# Nanobody variants against a bacterial cytotoxin

An arginine on a helix of the target, a bacterial cytotoxin, is met by two loops of this nanobody at once. Nearby lie an exposed serine and a patch of aromatic and aliphatic side chains.

Target sequence: MKIIRSPRFDRAYKKLPNEIKELFKNKFRLFISSNMKHPSLRVKRIKGTKDIWEASIGMNYRFTFQKIESNVNLRVIGGHKVVEKP

Starting nanobody: EVQLVESGGGVVQPGGSLRLSCAASGFTFSSYHMYWYRQAAGIERELIASIDGGGTAYYVDSVKGRFTISRDNSENTMYLQMNSLRAEDTGLYYCAADDEPDAFKLSLDNLYWGQGTLVTVSS

This is the structural model for those sequences.
């Protein structure tokens, strides 16, 4: 499994409060180490999209991604509204 | 060479306690992220707890409040204190480790694994 980050993801990530960056790193290790299956991540497909998914990293914060072959393409991270423009 | 050896498994009644140990050798223990996985019969191996080099711990919901992961860097050992054990906690418990500093590069394929220690919770 290879992780690919979009420029949109990277710009959003850099703007996060440091506390949220630390939550992300820890949840992302959980995301990888559980093979995306850990219930607390609440992984689900975003309604109205073909292959865009979301995962929770903390109250009101989440990230979006696509799973393409063996790759995970990270799209954006932010508050609950990221699902409106995933 | 990285080596992880689990111990402390056994048979215990529901509500009982066990303490698992994972002795590590062949690496700088304090720089590794450490994990406990368990595998029940017929089920995929699942992550249950993790601890970073600085001692920050994370738990899955099913064990939070009952299990405590810890590490003693001077003894190169990680522990799992399991309290209030239930029948569904029965399984093979594996220690795992990685030294990947970039979470974006972590892969299940590059974890180091122990051989497992069996925990049976039955009345």
């Amino acid at each position: 499994m290879k992780i690919i980050r979009s420029p949109r993801f990277d710009r959003a990530y850099k703007k996060l409060p440091n506390e949220i960056k630390e939550l992300f790193k820890n949840k992302f290790r959980l995301f990888i180490s559980s093979n995306m299956k850990h219930p607390s991540l609440r992984v689900k497909r975003i309604k109205g999209t073909k292959d865009i998914w979301e995962a929770s990293i903390g109250m009101n914060y989440r990230f979006t991604f696509q799973k393409i072959e063996s790759n995970v393409n990270l799209r954006v991270i932010g508050g609950h509204k990221v699902v409106e423009k995933p | 060479e990285v080596q992880l050896v689990e111990s402390g498994g056994g048979v215990v009644q529901p509500g009982g306690s066990l303490r698992l140990s994972c002795a590590a050798s062949g690496f700088t223990f304090s720089s590794y992220h450490m994990y406990w996985y368990r595998q029940a019969a017929g089920i995929e191996r699942e992550l249950i707890a993790s601890i970073d080099g600085g001692g920050t711990a994370y738990y899955v919901d099913s064990v939070k409040g009952r299990f405590t992961i810890s590490r003693d860097n001077s003894e190169n050992t990680m522990y799992l204190q399991m309290n209030s054990l239930r029948a569904e906690d029965t399984g093979l418990y594996y220690c795992a480790a990685d030294d990947e500093p970039d979470a974006f590069k972590l892969s299940l394929d590059n974890l180091y694994w122990g051989q497992g220690t069996l925990v049976t919770v039955s009345s």

Numbering is sequential along each chain and follows no antibody scheme. The arginine is target R29, held at the start by binder H33 in CDR1 and D98 and E100 in CDR3. Every structure here is predicted, and every binding outcome is inferred from those structures rather than measured. Each round mutates the template, meaning the best design so far, and is compared with it.

## 1. A103I

Binder A103, in CDR3, only grazes target K25, F28 and R29. With isoleucine there, the design is more likely to bind, by the model, and becomes the template. I103 rests against target F28 and R29, so the larger side chain probably fills space that a methyl group leaves open.

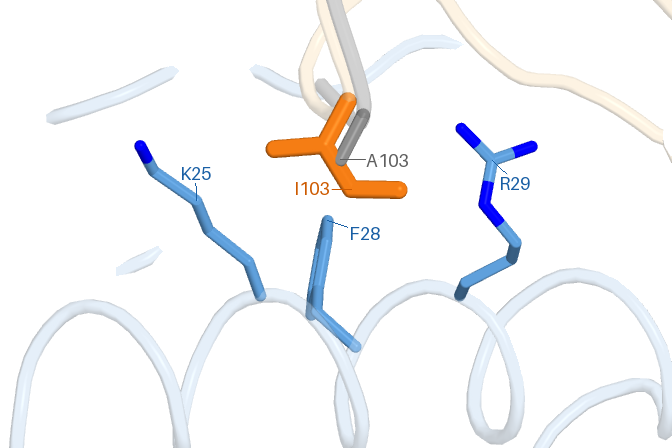
A103I beside target K25, F28 and R29, with the old side chain in gray, the new one in orange and target residues in blue. The close-ups each come from a single predicted structure, whose polar contacts are dashed; the description keeps to bonds found in a majority of the models.

## 2. D99N and L108I

Both mutations fall in CDR3, where D99 has no lasting contact with the target and L108 leans on target S33. The pair is expected to help, and both are carried forward. N99 still makes no steady contact and I108 still meets S33, so the contacts do not explain the gain, and neither mutation can be credited alone.

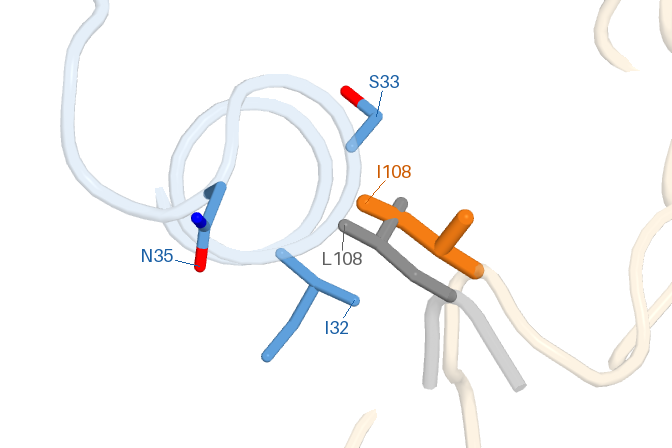
L108I with target I32, S33 and N35.

## 3. L111F

Binder L111, late in CDR3, has no consistent partner on the target. The model makes the phenylalanine variant more likely to bind, and it takes over as the template. F111 reaches target S33, while binder F104 trades target F28 for Y13. The ring plausibly extends the covered surface around the serine, though the shift at F104 may also contribute.

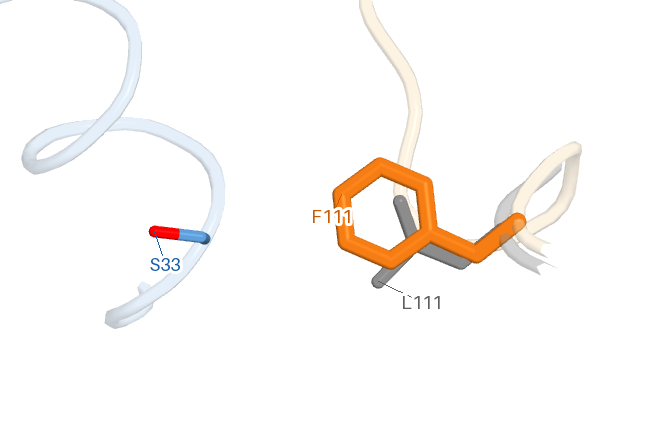
L111F with target S33.

## 4. E100G

In CDR3, E100 forms a hydrogen bond to target R29 through its backbone. Changing it to glycine is expected to hurt, so the template keeps E100. G100 makes the same bond, which leaves the loss unexplained by contacts. Glycine may loosen the loop, or the lost negative charge may matter near the arginine.

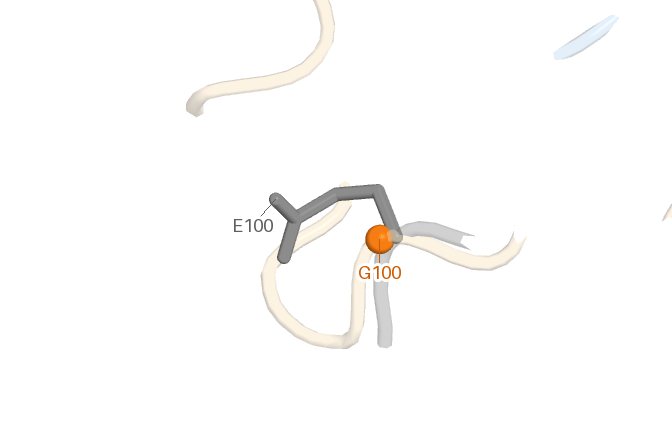
E100G, with no target residue close enough to be drawn.

## 5. L106R

Binder L106, in CDR3, lies against target R29 and I32. An arginine here leaves the design far less likely to bind, by the model, and is not kept. R106 still touches R29, bringing two positive charges together, and no longer meets I32. Binder E100 and I103 also lose their hold on R29, while I103 and F104 shift among the target's hydrophobic residues. The likely cause is the loss of a nonpolar fit, with repulsion perhaps adding to it.

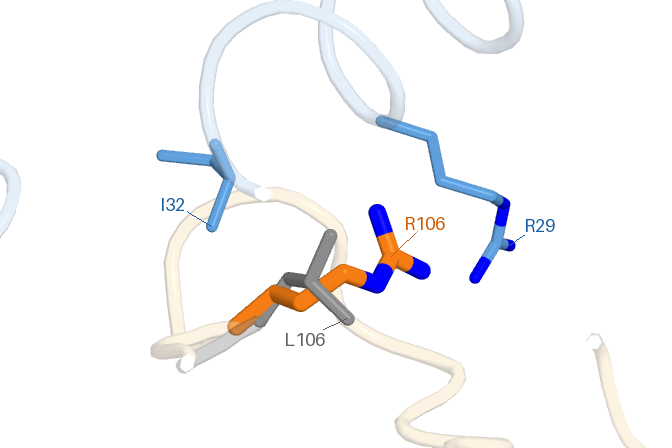
L106R with target R29 and I32.

## 6. F104Q

The CDR3 residue F104 sits in a pocket formed by target R5, F9, Y13, F24 and L74. Glutamine is expected to hurt badly, and the template is unchanged. Q104 retains only R5, and binder I103 slides from target R29 to F24. A polar amide is presumably a poor substitute for a ring in such a hydrophobic hollow.

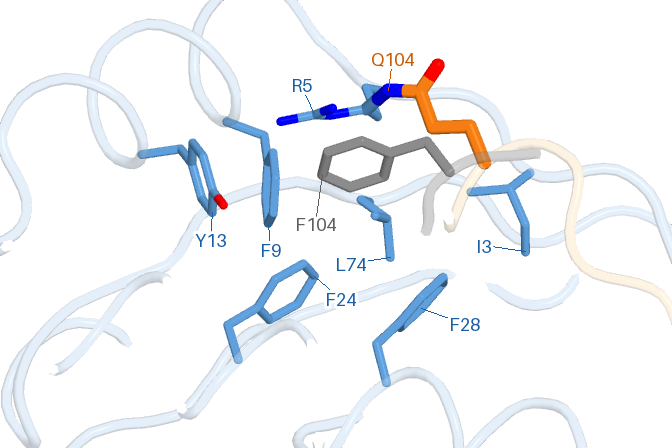
F104Q among target residues including R5, F9, Y13, F24 and L74.

## 7. L106Q

This round puts glutamine in place of binder L106, which covers target R29 and I32. By the model, the variant is much less likely to bind, so leucine stays. Q106 touches I32 alone, binder E100 loses its backbone bond to R29, and binder F104 parts from target Y13. Glutamine is neutral, which suggests that this position needs a nonpolar side chain and that avoiding positive charge is not enough.

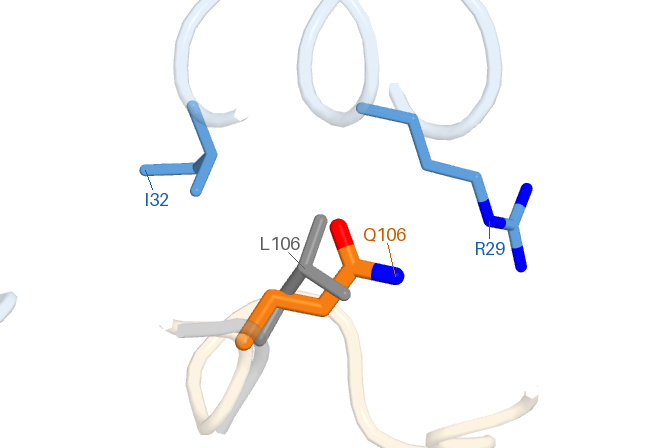
L106Q with target R29 and I32.

## 8. I103Y

In the template, binder I103 contacts target K25, F28 and R29. Tyrosine is expected to hurt a great deal and is dropped. Y103 forms a hydrogen bond to target Y13 and lies against F24 and K25, while binder F104 exchanges Y13 for F28. The bulky ring may intrude on its neighbour's pocket, at a cost the new bond does not repay.

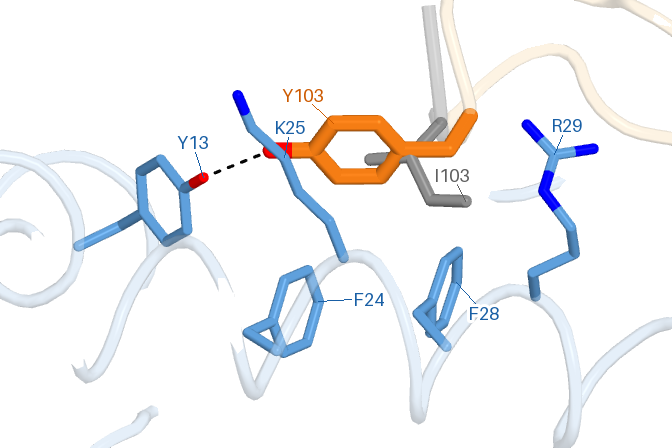
I103Y with target Y13, F24, K25, F28 and R29.

## 9. Y58F and F104Y

Binder Y58, in CDR2, touches target L30 and H38, and binder F104 occupies the pocket of R5, F9, Y13, F24 and L74. Removing a hydroxyl from the first and adding one to the second makes binding less likely, by the model, and neither change is retained. F58 keeps L30 but loses H38, and Y104 gains target I3 but loses Y13. The lost H38 contact or a hydroxyl in a nonpolar pocket could be responsible, and this round cannot separate them.

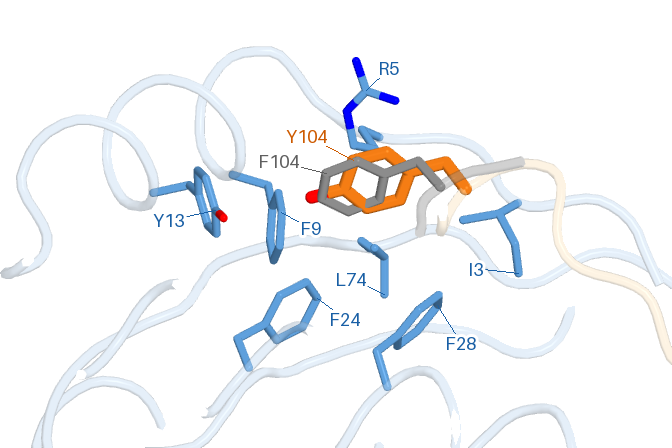
F104Y among target residues including I3, R5, F9, Y13, F24 and L74.

## 10. Y58K

Here lysine replaces binder Y58, whose side chain rests on target L30 and H38. The mutation is expected to hurt severely, and tyrosine remains. K58 finds no stable contact with the target. A flexible, charged chain probably cannot supply the broad surface that the ring offers these residues.

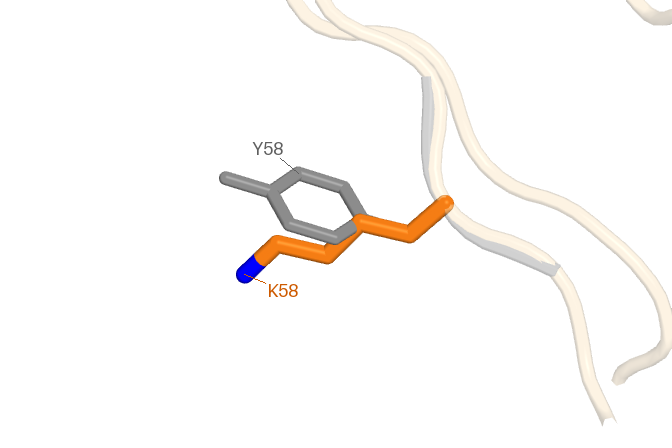
Y58K, with the old binder laid onto the new pose and no target residue close enough to be drawn.

## 11. I103V

Valine trims one carbon from binder I103, which meets target K25, F28 and R29. The model finds this design about as likely to bind as the template, which keeps isoleucine. V103 holds K25 and F28 but no longer reaches R29. A compact branched side chain seems sufficient, even without the arginine contact.

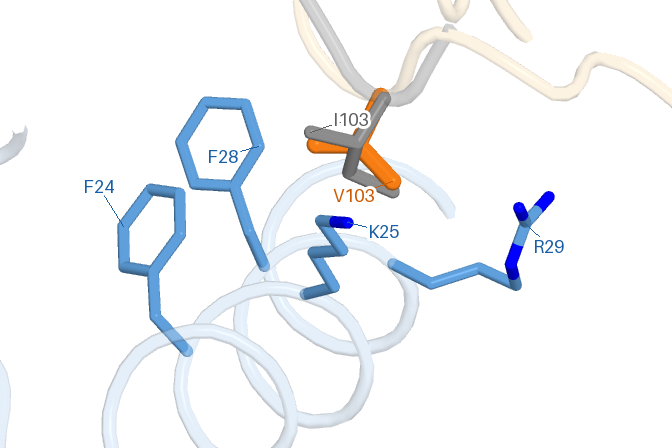
I103V with target F24, K25, F28 and R29.

## 12. H33F

Binder H33, in CDR1, both lies against target R29 and forms a hydrogen bond with it. Phenylalanine is expected to make little difference, and histidine stays. F33 preserves the packing without the bond, suggesting that the bond is dispensable or that the larger ring makes up for it.

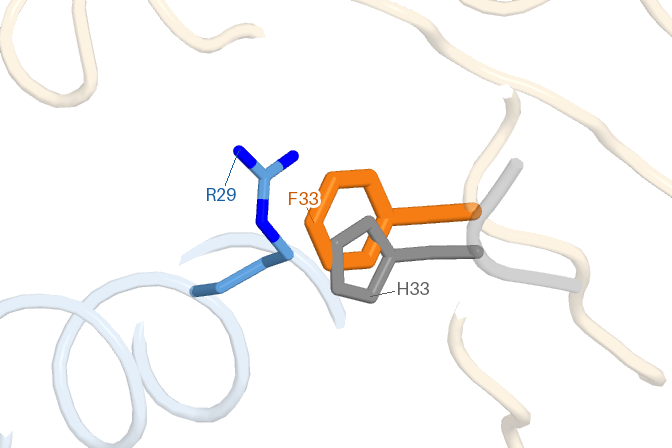
H33F with target R29.

## 13. H33Y

Tyrosine now replaces binder H33, the ring that touches and hydrogen-bonds to target R29. The modelled likelihood of binding is essentially unchanged, and the template stands. Y33 rests on R29 but makes no hydrogen bond to it, despite its hydroxyl. As with phenylalanine, a flat ring beside the arginine appears to be enough.

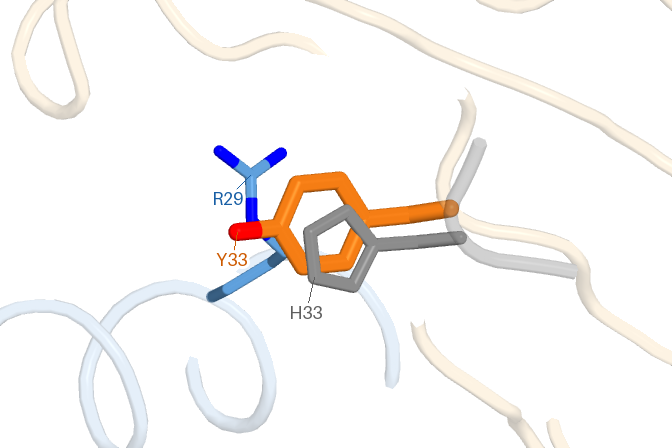
H33Y with target R29.

## 14. I103F

Binder I103, in contact with target K25, F28 and R29, becomes phenylalanine. The result is far less likely to bind, by the model, and is set aside. F103 spreads over target Y13, F24, K25 and F28, and binder F111 loses target S33. Since tyrosine fares similarly and valine gives up R29 at no evident cost, ring bulk is the likeliest problem.

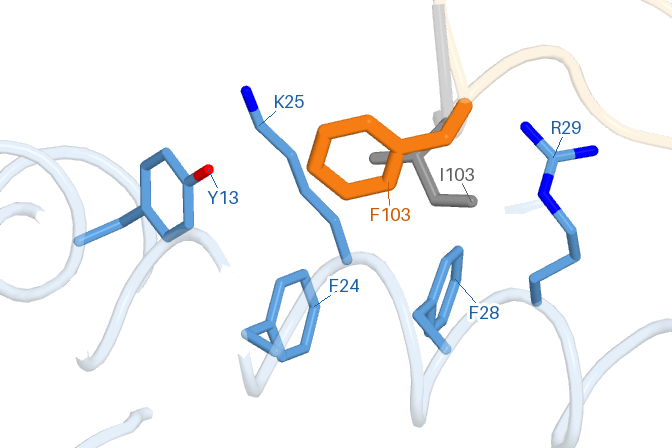
I103F with target Y13, F24, K25, F28 and R29.

## 15. L106N

Asparagine, similar in shape to leucine, replaces binder L106 against target R29 and I32. It is expected to hurt greatly and is not adopted. N106 keeps only I32, binder F104 picks up target I3, and the backbone bond from binder E100 to R29 disappears. That bond is lost with every replacement tried here, so leucine may help hold the arginine and the loop in register.

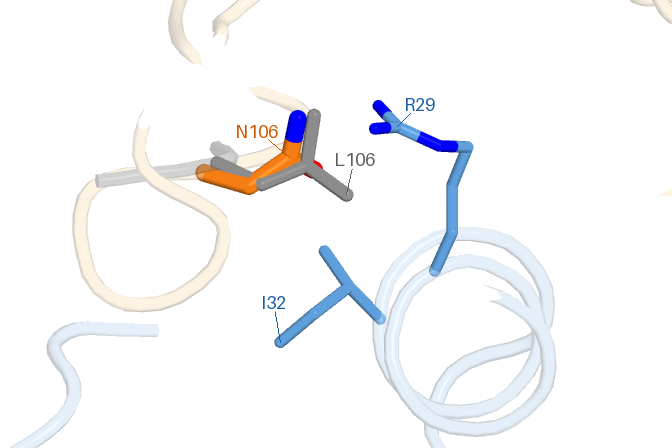
L106N with target R29 and I32.

## 16. Y35D and F104W

Binder Y35, in CDR1, leans on target S33, while binder F104 fills the pocket of R5, F9, Y13, F24 and L74. Together, the mutations make the design less likely to bind, by the model, and the template takes neither. D35 forms a salt bridge with target R29, and W104 adds target I3 and F28 while losing Y13. However, R29 loses its hydrogen bonds to binder H33 and E100 and its contact with binder I103. Either the new charge or the larger ring could be disturbing that arrangement.

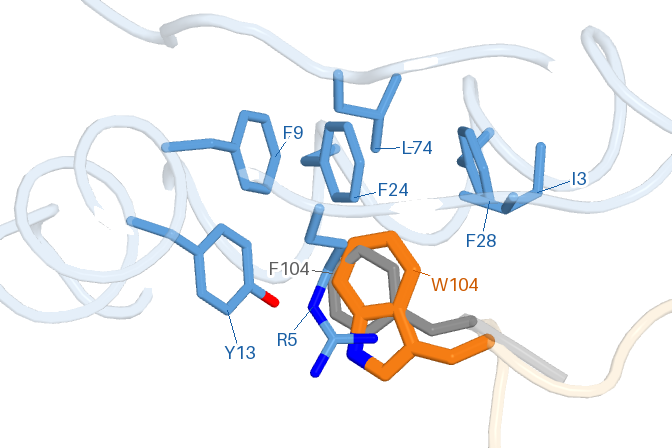
F104W among target I3, R5, F9, Y13, F24, F28 and L74.

## The resulting design

The best design overall is the template from round 3, carrying A103I, D99N, L108I and L111F. By the model, it is far more likely to bind than the start, and its interface is predicted with confidence.

Final sequence: EVQLVESGGGVVQPGGSLRLSCAASGFTFSSYHMYWYRQAAGIERELIASIDGGGTAYYVDSVKGRFTISRDNSENTMYLQMNSLRAEDTGLYYCAADNEPDIFKLSIDNFYWGQGTLVTVSS

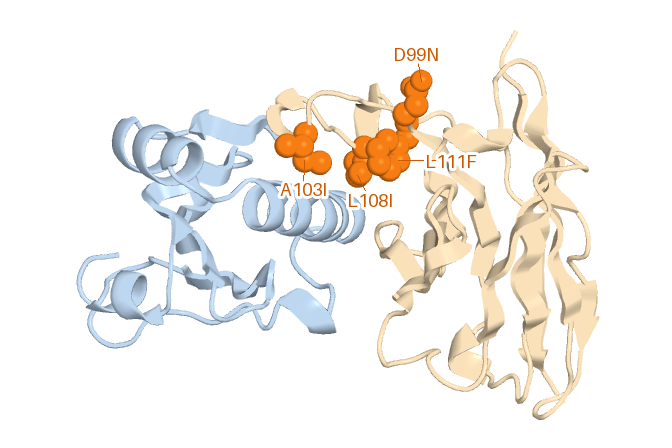
The whole final complex, with the target in pale blue, the binder in pale orange and side chains that differ from the start as orange spheres.

## What this target wants from a binder

The predictions favor a closely fitted hydrophobic stretch of CDR3. Binder position 104 does best with phenylalanine in the pocket around target F9, F24 and L74. Glutamine there is strongly disfavored, while tyrosine and tryptophan are seen only in unfavorable pairs. Position 106 favors leucine against target R29 and I32 over each polar or charged replacement tried. Position 103 suits isoleucine or valine, with alanine apparently too small and aromatic rings too large.

Around target R29, the favored design keeps the salt bridge from binder D98, glutamate rather than glycine at 100, and a ring at 33, where histidine, phenylalanine and tyrosine are about equal. Farther out, the predictions prefer binder Y58 over lysine against target L30 and H38, and binder F111 over leucine beside target S33. That serine is also held by binder Y35 and the framework residues Y37 and L47.

The changes to avoid, by these predictions, are polar side chains at binder 104 and 106, bulk at 103 and lysine at 58. A new hydrogen bond or salt bridge is no assurance of better predicted binding when existing contacts shift along with it.